The target is an ACR family protein from Betaproteobacteria: MIRRLFCLLWIALSAGTQAAPPAVDLAVGMYRVKVEVARTQSARMTGLMHRTEMPADAGMLFVFPQVQTHCMWMRNTLIPLSVAFIDAQGVVINIADMTPHDETSHCATRPARYALETNAGWFASRKLTAGAKVAGLERIPAPE

The starting antibody Fv, numbered sequentially along each chain: VH: QITLKESGPTLVKPTQTLTLTCTVSGFDLAYKMIHWIRQPPGKALEWLGVIILGDYTSYNAAFMSRLTITKDNSKNQVVLTMNNMDPVDTATYYCARPTDSKSTSGYWGQGTLVTVSS VL: DIQMTQSPSSLSASVGDRVTITCKASQDIDDLLAWYQQKPGKAPKLLIYDATTRFTGVPDRFSGSGYGTDFTFTISSLQPEDIATYFCQQVWEFPYTFGQGTKLEIK

Co-folded model of the target and the binder:
């Protein structure tokens, strides 16, 4: 007789349509970029797959639980992207341009905490290279 | 107003090369992918291929040896070329553009029937 | 390639009836499933994308549901102008394959 009705609303249940994750403003050097944050394993595995367009100054910040040499690819990714790998101190390690639909891996050249994906050429057109500082990372939620 | 319109020959002989042009307006072709899709009479739609941003292409493996898709952004044109046509290639050919930021095609041309016959 | 199996192949129903069409993917495609209406001699018209979202201007009687591999398209109250062939399409990966279609007729 301890079968108690717990009225805990499973409110965490989705309401059918989920709002997009909040975007976060980052700066790479003096240039702003508005990013979606991929902090769960599911969000990191999906990335920007199936997107057909992205605003010129938008991107995705991948937040990894482990600081190590991470790799990115373009499986089911339809827009040309550039990736900047970023160390735990917020410094850009290396940048790669990635071809749509191409599953070739592009890897950080030393241990990374983050990867920032933008439209292709976003870094190059701003003369951003390895050693650039990324501001705003303190507002990024912990990875899961 | 977003529009797509297919144009080209309506009759092609076996072994000949088909060239179809999709003329678009109402959007910047440089920033949208364009699919080619066909439908044999009374049959299902068949996805042929796509040209995506950066002029990268992907083709259905069943047709890839015979297909080429190109585009000219300054002319608002996407061109389908299909070699070695056969009577089984008789179909209505469509070009299509995705709706906004989705992969799903919300905008279609009216289609053009291509008959392959001796 | 992802196979899309549609059921039934044809369907006859009366005005006002609830109509249900199903589509099954040969692998998980999340919600990347679209439904199209095609009338004779016309190009396909997008009705539903992302499995459940109505495209602009599509009447409320058209709805979709499902996730993963099993998807359902419903017309809640059939109207005379709904005579058409209906197709599903997956947009998870190239080639973006279609179901074989369901021809809907009104009695």

All structures and effects on binding here are computational predictions, not measurements.

Round 1 is VL Leu32Ile, and our model suggests that it hinders recognition of the target. In the parent, meaning the best design so far, this CDR-L1 leucine rests against the target's His50. The variant cannot be placed reliably on the target, so its contacts are unknown. Isoleucine is just as large and greasy but branches closer to the backbone, which may suit the histidine ring less well. Leucine stays.

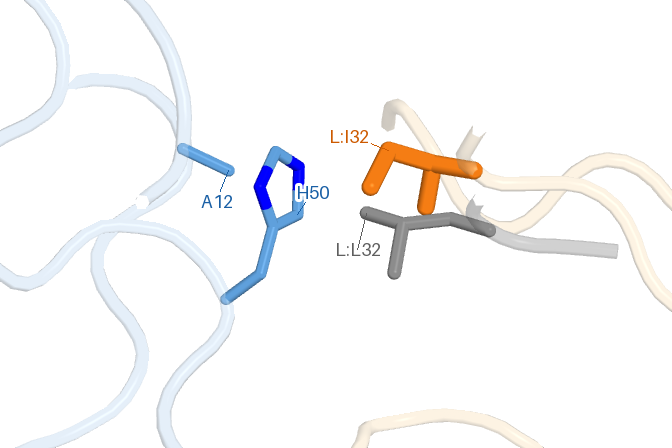
VL Leu32Ile near target His50, with the old side chain in gray, the new one in orange and target residues in blue. Here and below, any dashes link polar atoms that lie close in one sampled model; some don't hold up in repeat predictions, and the text doesn't count them.

Round 2 tries VL Phe94Gly, and the predicted binding outlook is negative. The parent's CDR-L3 phenylalanine lies against the target's Leu78 and His101, a sensible place for a ring that can pair with both aliphatic and aromatic surfaces. The glycine variant gives no dependable pose. Removing the side chain probably leaves a gap and loosens the loop, and the mutation is dropped.

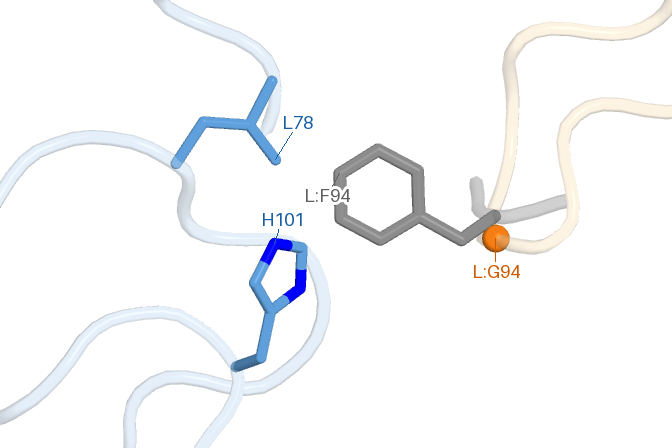
VL Phe94Gly with target Leu78 and His101.

In round 3, predicted binding after VH Lys32Asn is reduced. This CDR-H1 lysine forms a salt bridge with the target's Glu53. Asparagine is shorter and neutral, so loss of the charge pair is the natural explanation, although the variant's placement is too uncertain to check. The parent keeps its lysine.

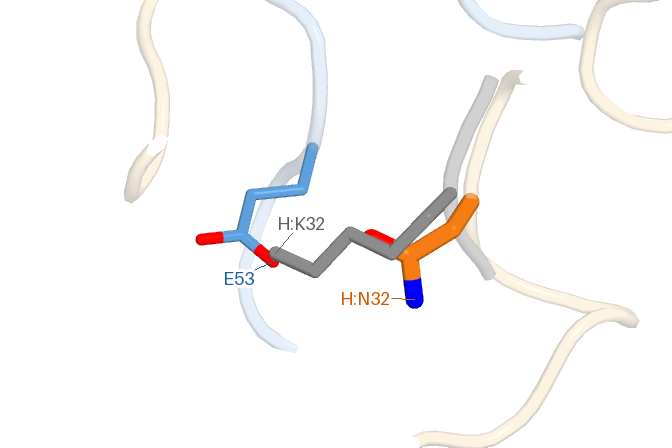
VH Lys32Asn with target Glu53.

Round 4 is VH Ser103Pro, which greatly raises predicted affinity over the parent. The CDR-H3 serine hydrogen bonds to the backbone of the target's His50, whereas proline settles against target Thr52 and Leu78. Nearby, VH Pro98 gains contact with target Thr52, and VH Lys102 loses its backbone hydrogen bond to that residue. Nonpolar packing seems to be worth more here than the hydrogen bonds it replaces, and proline may also stiffen the loop in a useful shape. This variant becomes the parent.

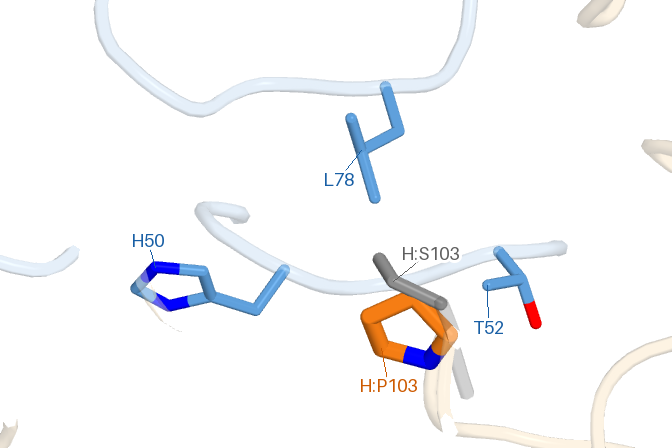
VH Ser103Pro with target His50, Thr52 and Leu78.

When VH Leu53Gly is applied in round 5, binding is expected to weaken sharply. The CDR-H2 leucine covers the target's Ile79 and Pro80, while glycine makes no lasting contact. The effect reaches CDR-H3, where VH Pro103 comes off target Leu78 and VH Lys102 recovers its backbone bond to target Thr52. That bond is apparently poor compensation for uncovering a hydrophobic patch, and leucine is retained.

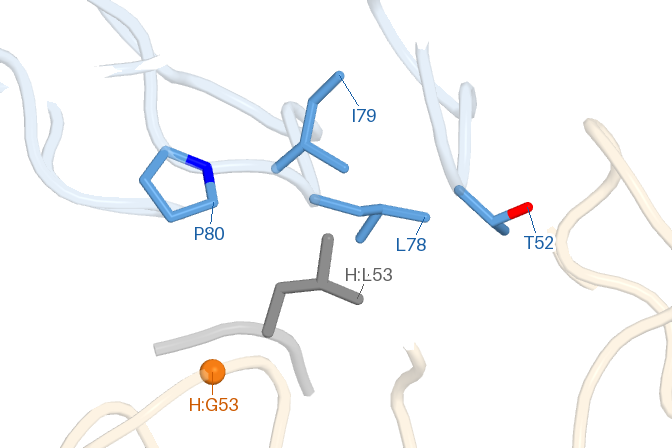
VH Leu53Gly with target Thr52, Leu78, Ile79 and Pro80.

Introduce VH Tyr56Phe, VL Leu32Phe and VL Tyr96Phe together in round 6, and what you get is a steep decline in predicted binding. In this parent, VH Tyr56 sits against target His101, VL Leu32 meets target His50, and VL Tyr96 only grazes target Leu78. Both tyrosines lose their hydroxyls, and the leucine gives way to a bigger, flatter group. Crowding at target His50 is plausible, but with no trustworthy pose and three simultaneous changes, the blame cannot be assigned. None is kept.

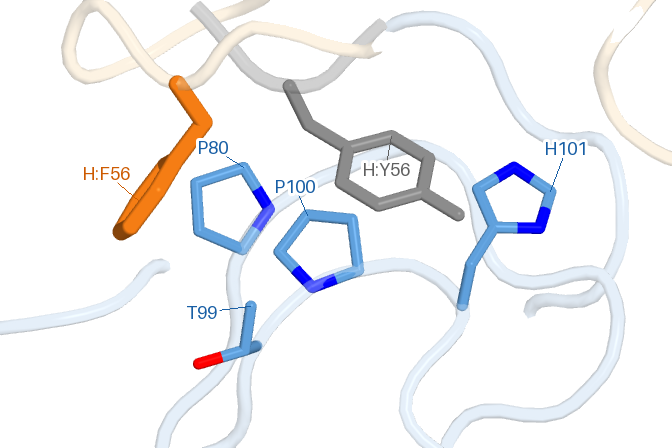
VH Tyr56Phe with target Pro80, Thr99, Pro100 and His101.

Round 7 combines VH Gly54Leu, VH Ser58Ala and VH Ser101Asn, and our model suggests that the set enhances recognition. In CDR-H2, VH Gly54 hardly reaches the target's Pro80, whereas leucine packs against its ring. VH position 58 has no consistent contact as either serine or alanine. In CDR-H3, VH Ser101 offers a backbone-to-backbone hydrogen bond with target Thr52. Asparagine, whose amide can both donate and accept, bonds to target Thr52 and to the backbone of target Thr52 and Glu53, while leaning on target Arg51.

Elsewhere, VL Trp92 picks up target Met49, VH Leu53 leaves target Ile79, and VH Asp100 loses a backbone bond to target Thr52. The new leucine and asparagine are both reasonable sources of the gain, but this round cannot separate them. All three mutations pass into the parent.

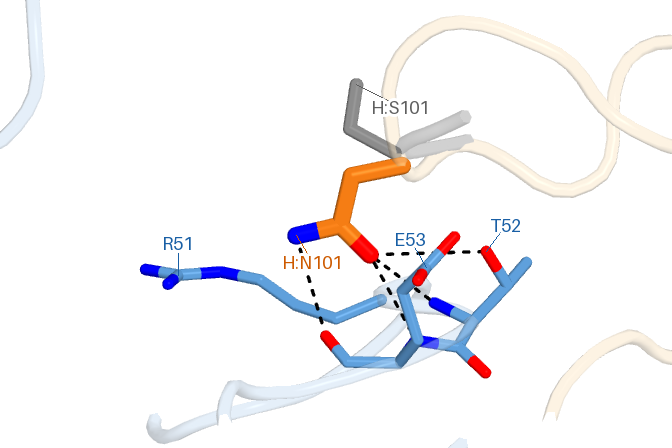
VH Ser101Asn with target Arg51, Thr52 and Glu53.

For round 8, VH Ile52Leu, the modelled binding outlook is positive. Both isomers pack against the target's Pro100 from CDR-H2, and the only added contact is between VH Pro103 and target His50. Moving the branch point may let the loops seat more comfortably, but the contacts do not really explain the gain. Leucine is carried forward.

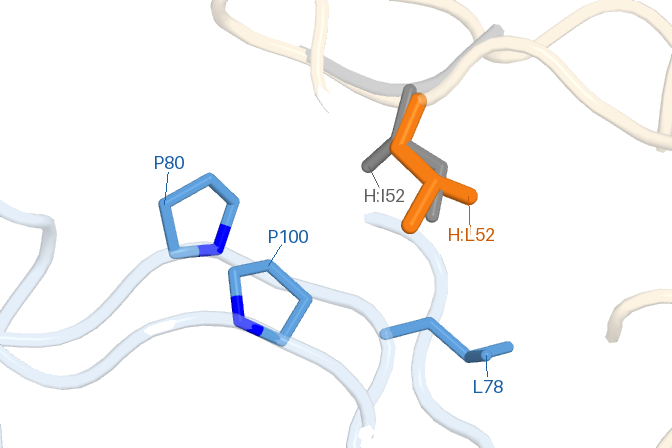
VH Ile52Leu with target Leu78, Pro80 and Pro100.

In round 9, computed binding after VH Asn101Thr is reduced. The parent's asparagine lies against the target's Arg51 and Glu53 and hydrogen bonds with target Thr52 and Glu53. Threonine manages only a backbone-to-backbone bond with target Thr52, just as serine does. VH Asp100 regains its backbone bond to that threonine, and VL Trp92 loses target Met49. A short hydroxyl side chain seems unable to stand in for the amide, which supports a role for asparagine in round 7. The parent is unchanged.

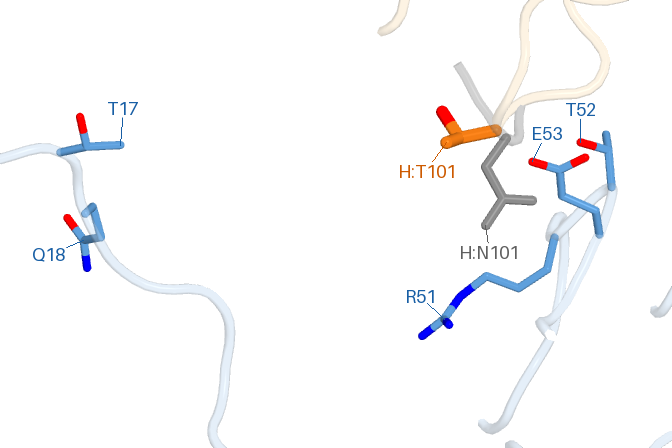
VH Asn101Thr with target Arg51, Thr52 and Glu53.

Round 10 brings VH Met33Asn, VH Leu52Tyr and VL Glu93His, which lower predicted affinity far below the parent's. Beforehand, VH Met33 in CDR-H1 spans target Thr52 and Leu78, VH Leu52 meets target Pro100, and VL Glu93 in CDR-L3 just brushes target Asn76. No reliable bound arrangement emerges afterward. Asparagine could be too short and polar to replace methionine, and tyrosine could be too bulky for the leucine's space, but neither idea is tested alone. The set is discarded.

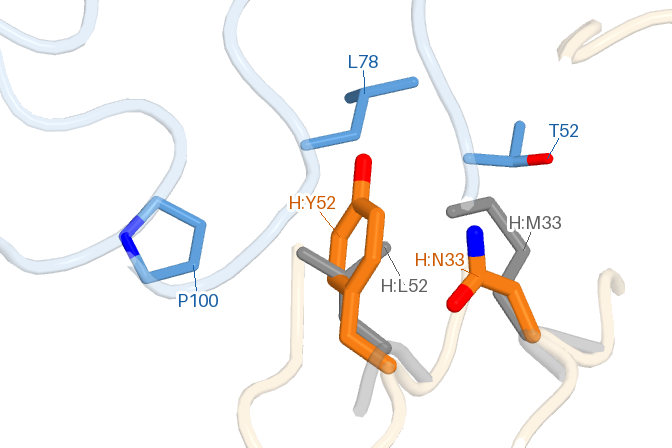
VH Leu52Tyr and VH Met33Asn, laid onto the parent's pose, with target Thr52, Leu78 and Pro100.

When round 11 applies VH Lys102Leu, VH Pro103Gln and VL Phe94Thr, the hold on the target is expected to weaken greatly. VH Lys102 only skims target His50 and Thr52, but VH Pro103 nestles against both of those and target Leu78, and VL Phe94 covers target Leu78 and His101. The variant's pose is too doubtful to read. Swapping two nonpolar rings around the same target leucine for polar groups is a likely cost, in keeping with rounds 2 and 4. The parent stands.

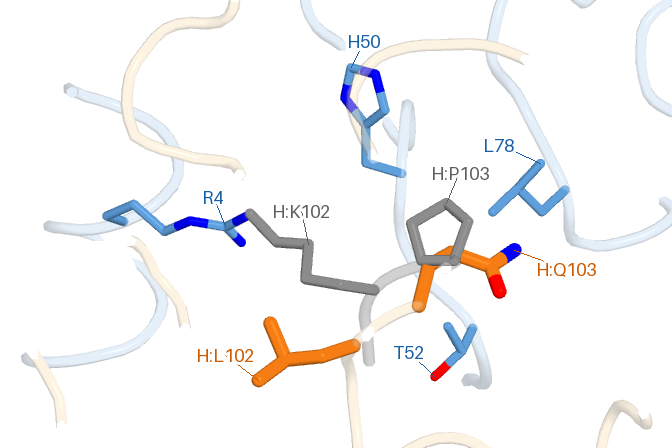
VH Pro103Gln and VH Lys102Leu with target His50, Thr52 and Leu78.

Introduce VH Leu52Thr, VH Asn101Gln and VL Phe94Leu in round 12, and you get a large drop in modelled binding. VH Thr52 trades packing on target Pro100 for a hydrogen bond to the backbone of target Leu78. VH Gln101, one methylene longer than asparagine, loses the hydrogen bond network and makes only glancing contact with target His50, Arg51 and Thr52. VL Leu94 still reaches target His101 but no longer target Leu78.

VH Pro103 also slips off target His50 and VL Trp92 off target Met49, while VH Asp100 gains a backbone bond to target Thr52. Each mutation gives something up, so the damage may be shared, and none is retained.

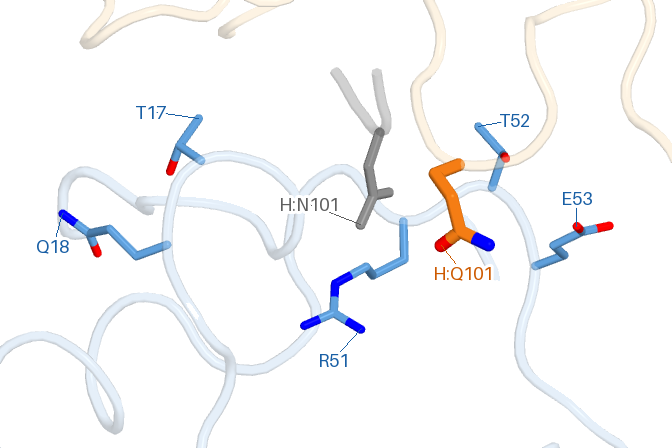
VH Asn101Gln with target Arg51, Thr52 and Glu53.

Round 13 groups VH Tyr31Ser, VH Lys32His and VH Thr99Ile, and our model suggests that they hinder recognition. In CDR-H1, the tyrosine's faint touch on target Glu53 and the lysine's salt bridge to it both disappear. In CDR-H3, isoleucine adds a marginal contact with target Thr52 where the parent has no steady one. VH Asp100 now lies close to target Glu53, putting two negative charges together.

VH Asn101 gains a backbone bond to target Glu53 but loses its packing on target Arg51 and its bond to the backbone of target Thr52. That threonine also loses VH Pro98 and gains a backbone bond from VH Lys102. Since histidine is mostly neutral, poorer charge pairing would fit both this result and round 3, though the mutations are not separated. The parent stays.

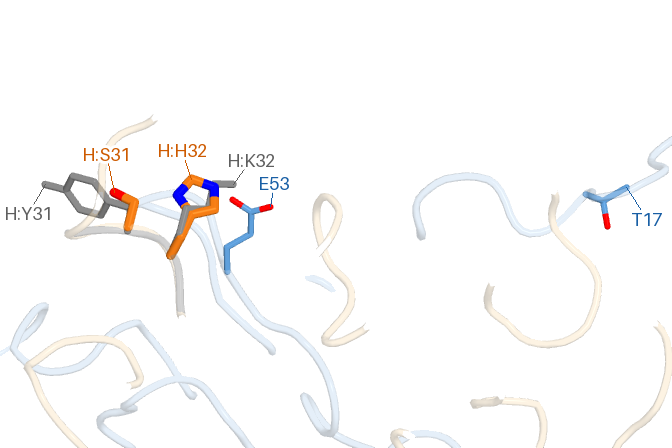
VH Lys32His and VH Tyr31Ser with target Thr17 and Glu53.

Round 14 is VH Asp100Ser, and the predicted binding outlook is neutral. The CDR-H3 aspartate has no stable contact, while serine bonds through its backbone to the target's Thr52. In exchange, VH Asn101 loses a hydrogen bond to that threonine and VH Pro103 loses its contact with target His50. These shifts may cancel out or simply matter little, and aspartate remains.

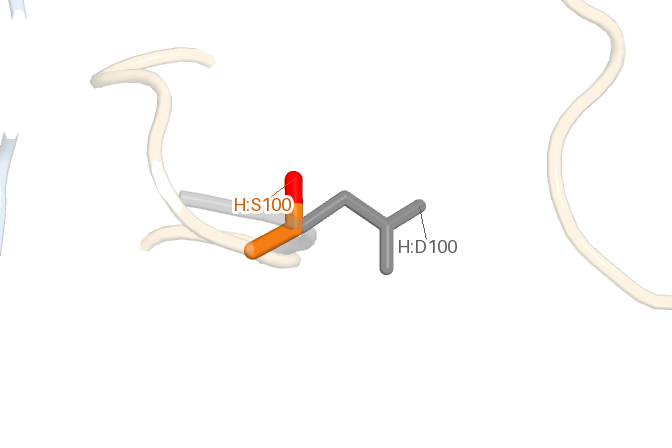
VH Asp100Ser, with the parent laid onto the new pose and no target residue close enough to be drawn.

In round 15, predicted binding after VH Lys102Leu is reduced. The lysine makes only light contact with the target's His50 and Thr52, and leucine gains a backbone hydrogen bond to the latter. Next door, however, VH Asn101 loses its packing on target Arg51 and its bonds to target Thr52 and the backbone of target Glu53. The lysine may therefore matter indirectly, by favoring a loop shape that positions its neighbor. It is kept.

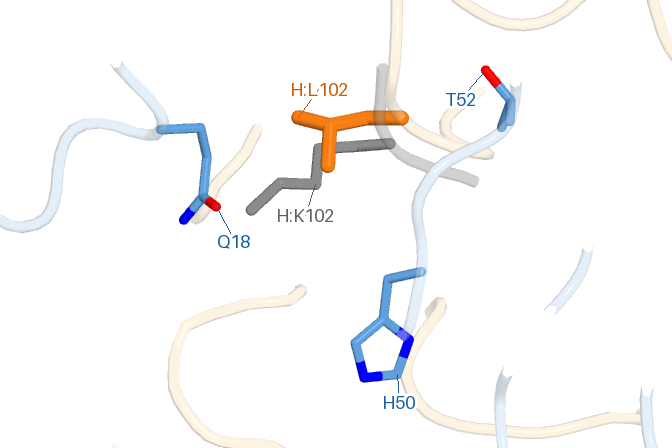
VH Lys102Leu with target His50 and Thr52.

The best design overall comes from round 8. It carries VH Ile52Leu, Gly54Leu, Ser58Ala, Ser101Asn and Ser103Pro, has a confidently modelled interface, and is predicted to bind far better than the start.

Its sequence is: VH: QITLKESGPTLVKPTQTLTLTCTVSGFDLAYKMIHWIRQPPGKALEWLGVILLLDYTAYNAAFMSRLTITKDNSKNQVVLTMNNMDPVDTATYYCARPTDNKPTSGYWGQGTLVTVSS VL: DIQMTQSPSSLSASVGDRVTITCKASQDIDDLLAWYQQKPGKAPKLLIYDATTRFTGVPDRFSGSGYGTDFTFTISSLQPEDIATYFCQQVWEFPYTFGQGTKLEIK

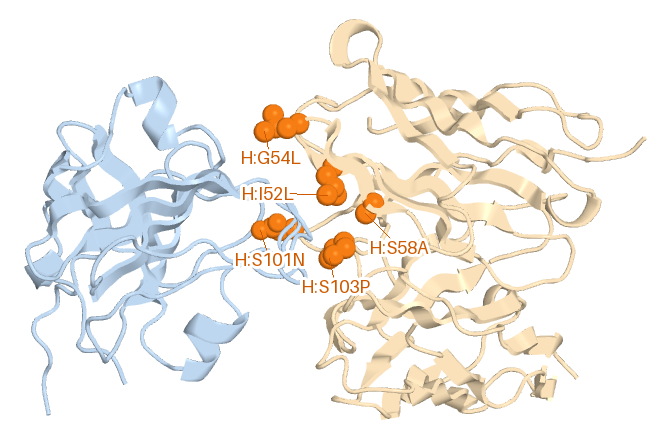
The whole final complex, with the target in pale blue, the binder in pale orange and side chains that differ from the start as orange spheres.

For this target, the predictions favor nonpolar packing across its loops, with a few well-placed polar groups. Along the target's Met49 to Glu53 stretch, they favor proline at VH 103, asparagine at VH 101 for hydrogen bonding, and lysine at VH 32 opposite the glutamate. VL Leu32 and VL Trp92 both meet target His50, and the tryptophan, which is never varied, also covers target Met49 and makes backbone bonds to target His50 and Asn76. Target Leu78 is best surrounded by hydrophobic groups, here VH Met33, VH Pro103 and the ring of VL Phe94. Target Pro80, Thr99 and Pro100 are covered by leucines at VH 52, 53 and 54 together with VH Tyr56.

The same predictions argue against cutting VH Leu53 or VL Phe94 down to glycine, removing the positive charge at VH 32, changing the branching at VL 32, or putting a small hydroxyl residue at VH 101. They also favor lysine over leucine at VH 102, despite its slight contact. Be wary of trading side-chain fit for an extra backbone hydrogen bond to target Thr52, since that bond turns up repeatedly in variants predicted to bind no better, and usually worse.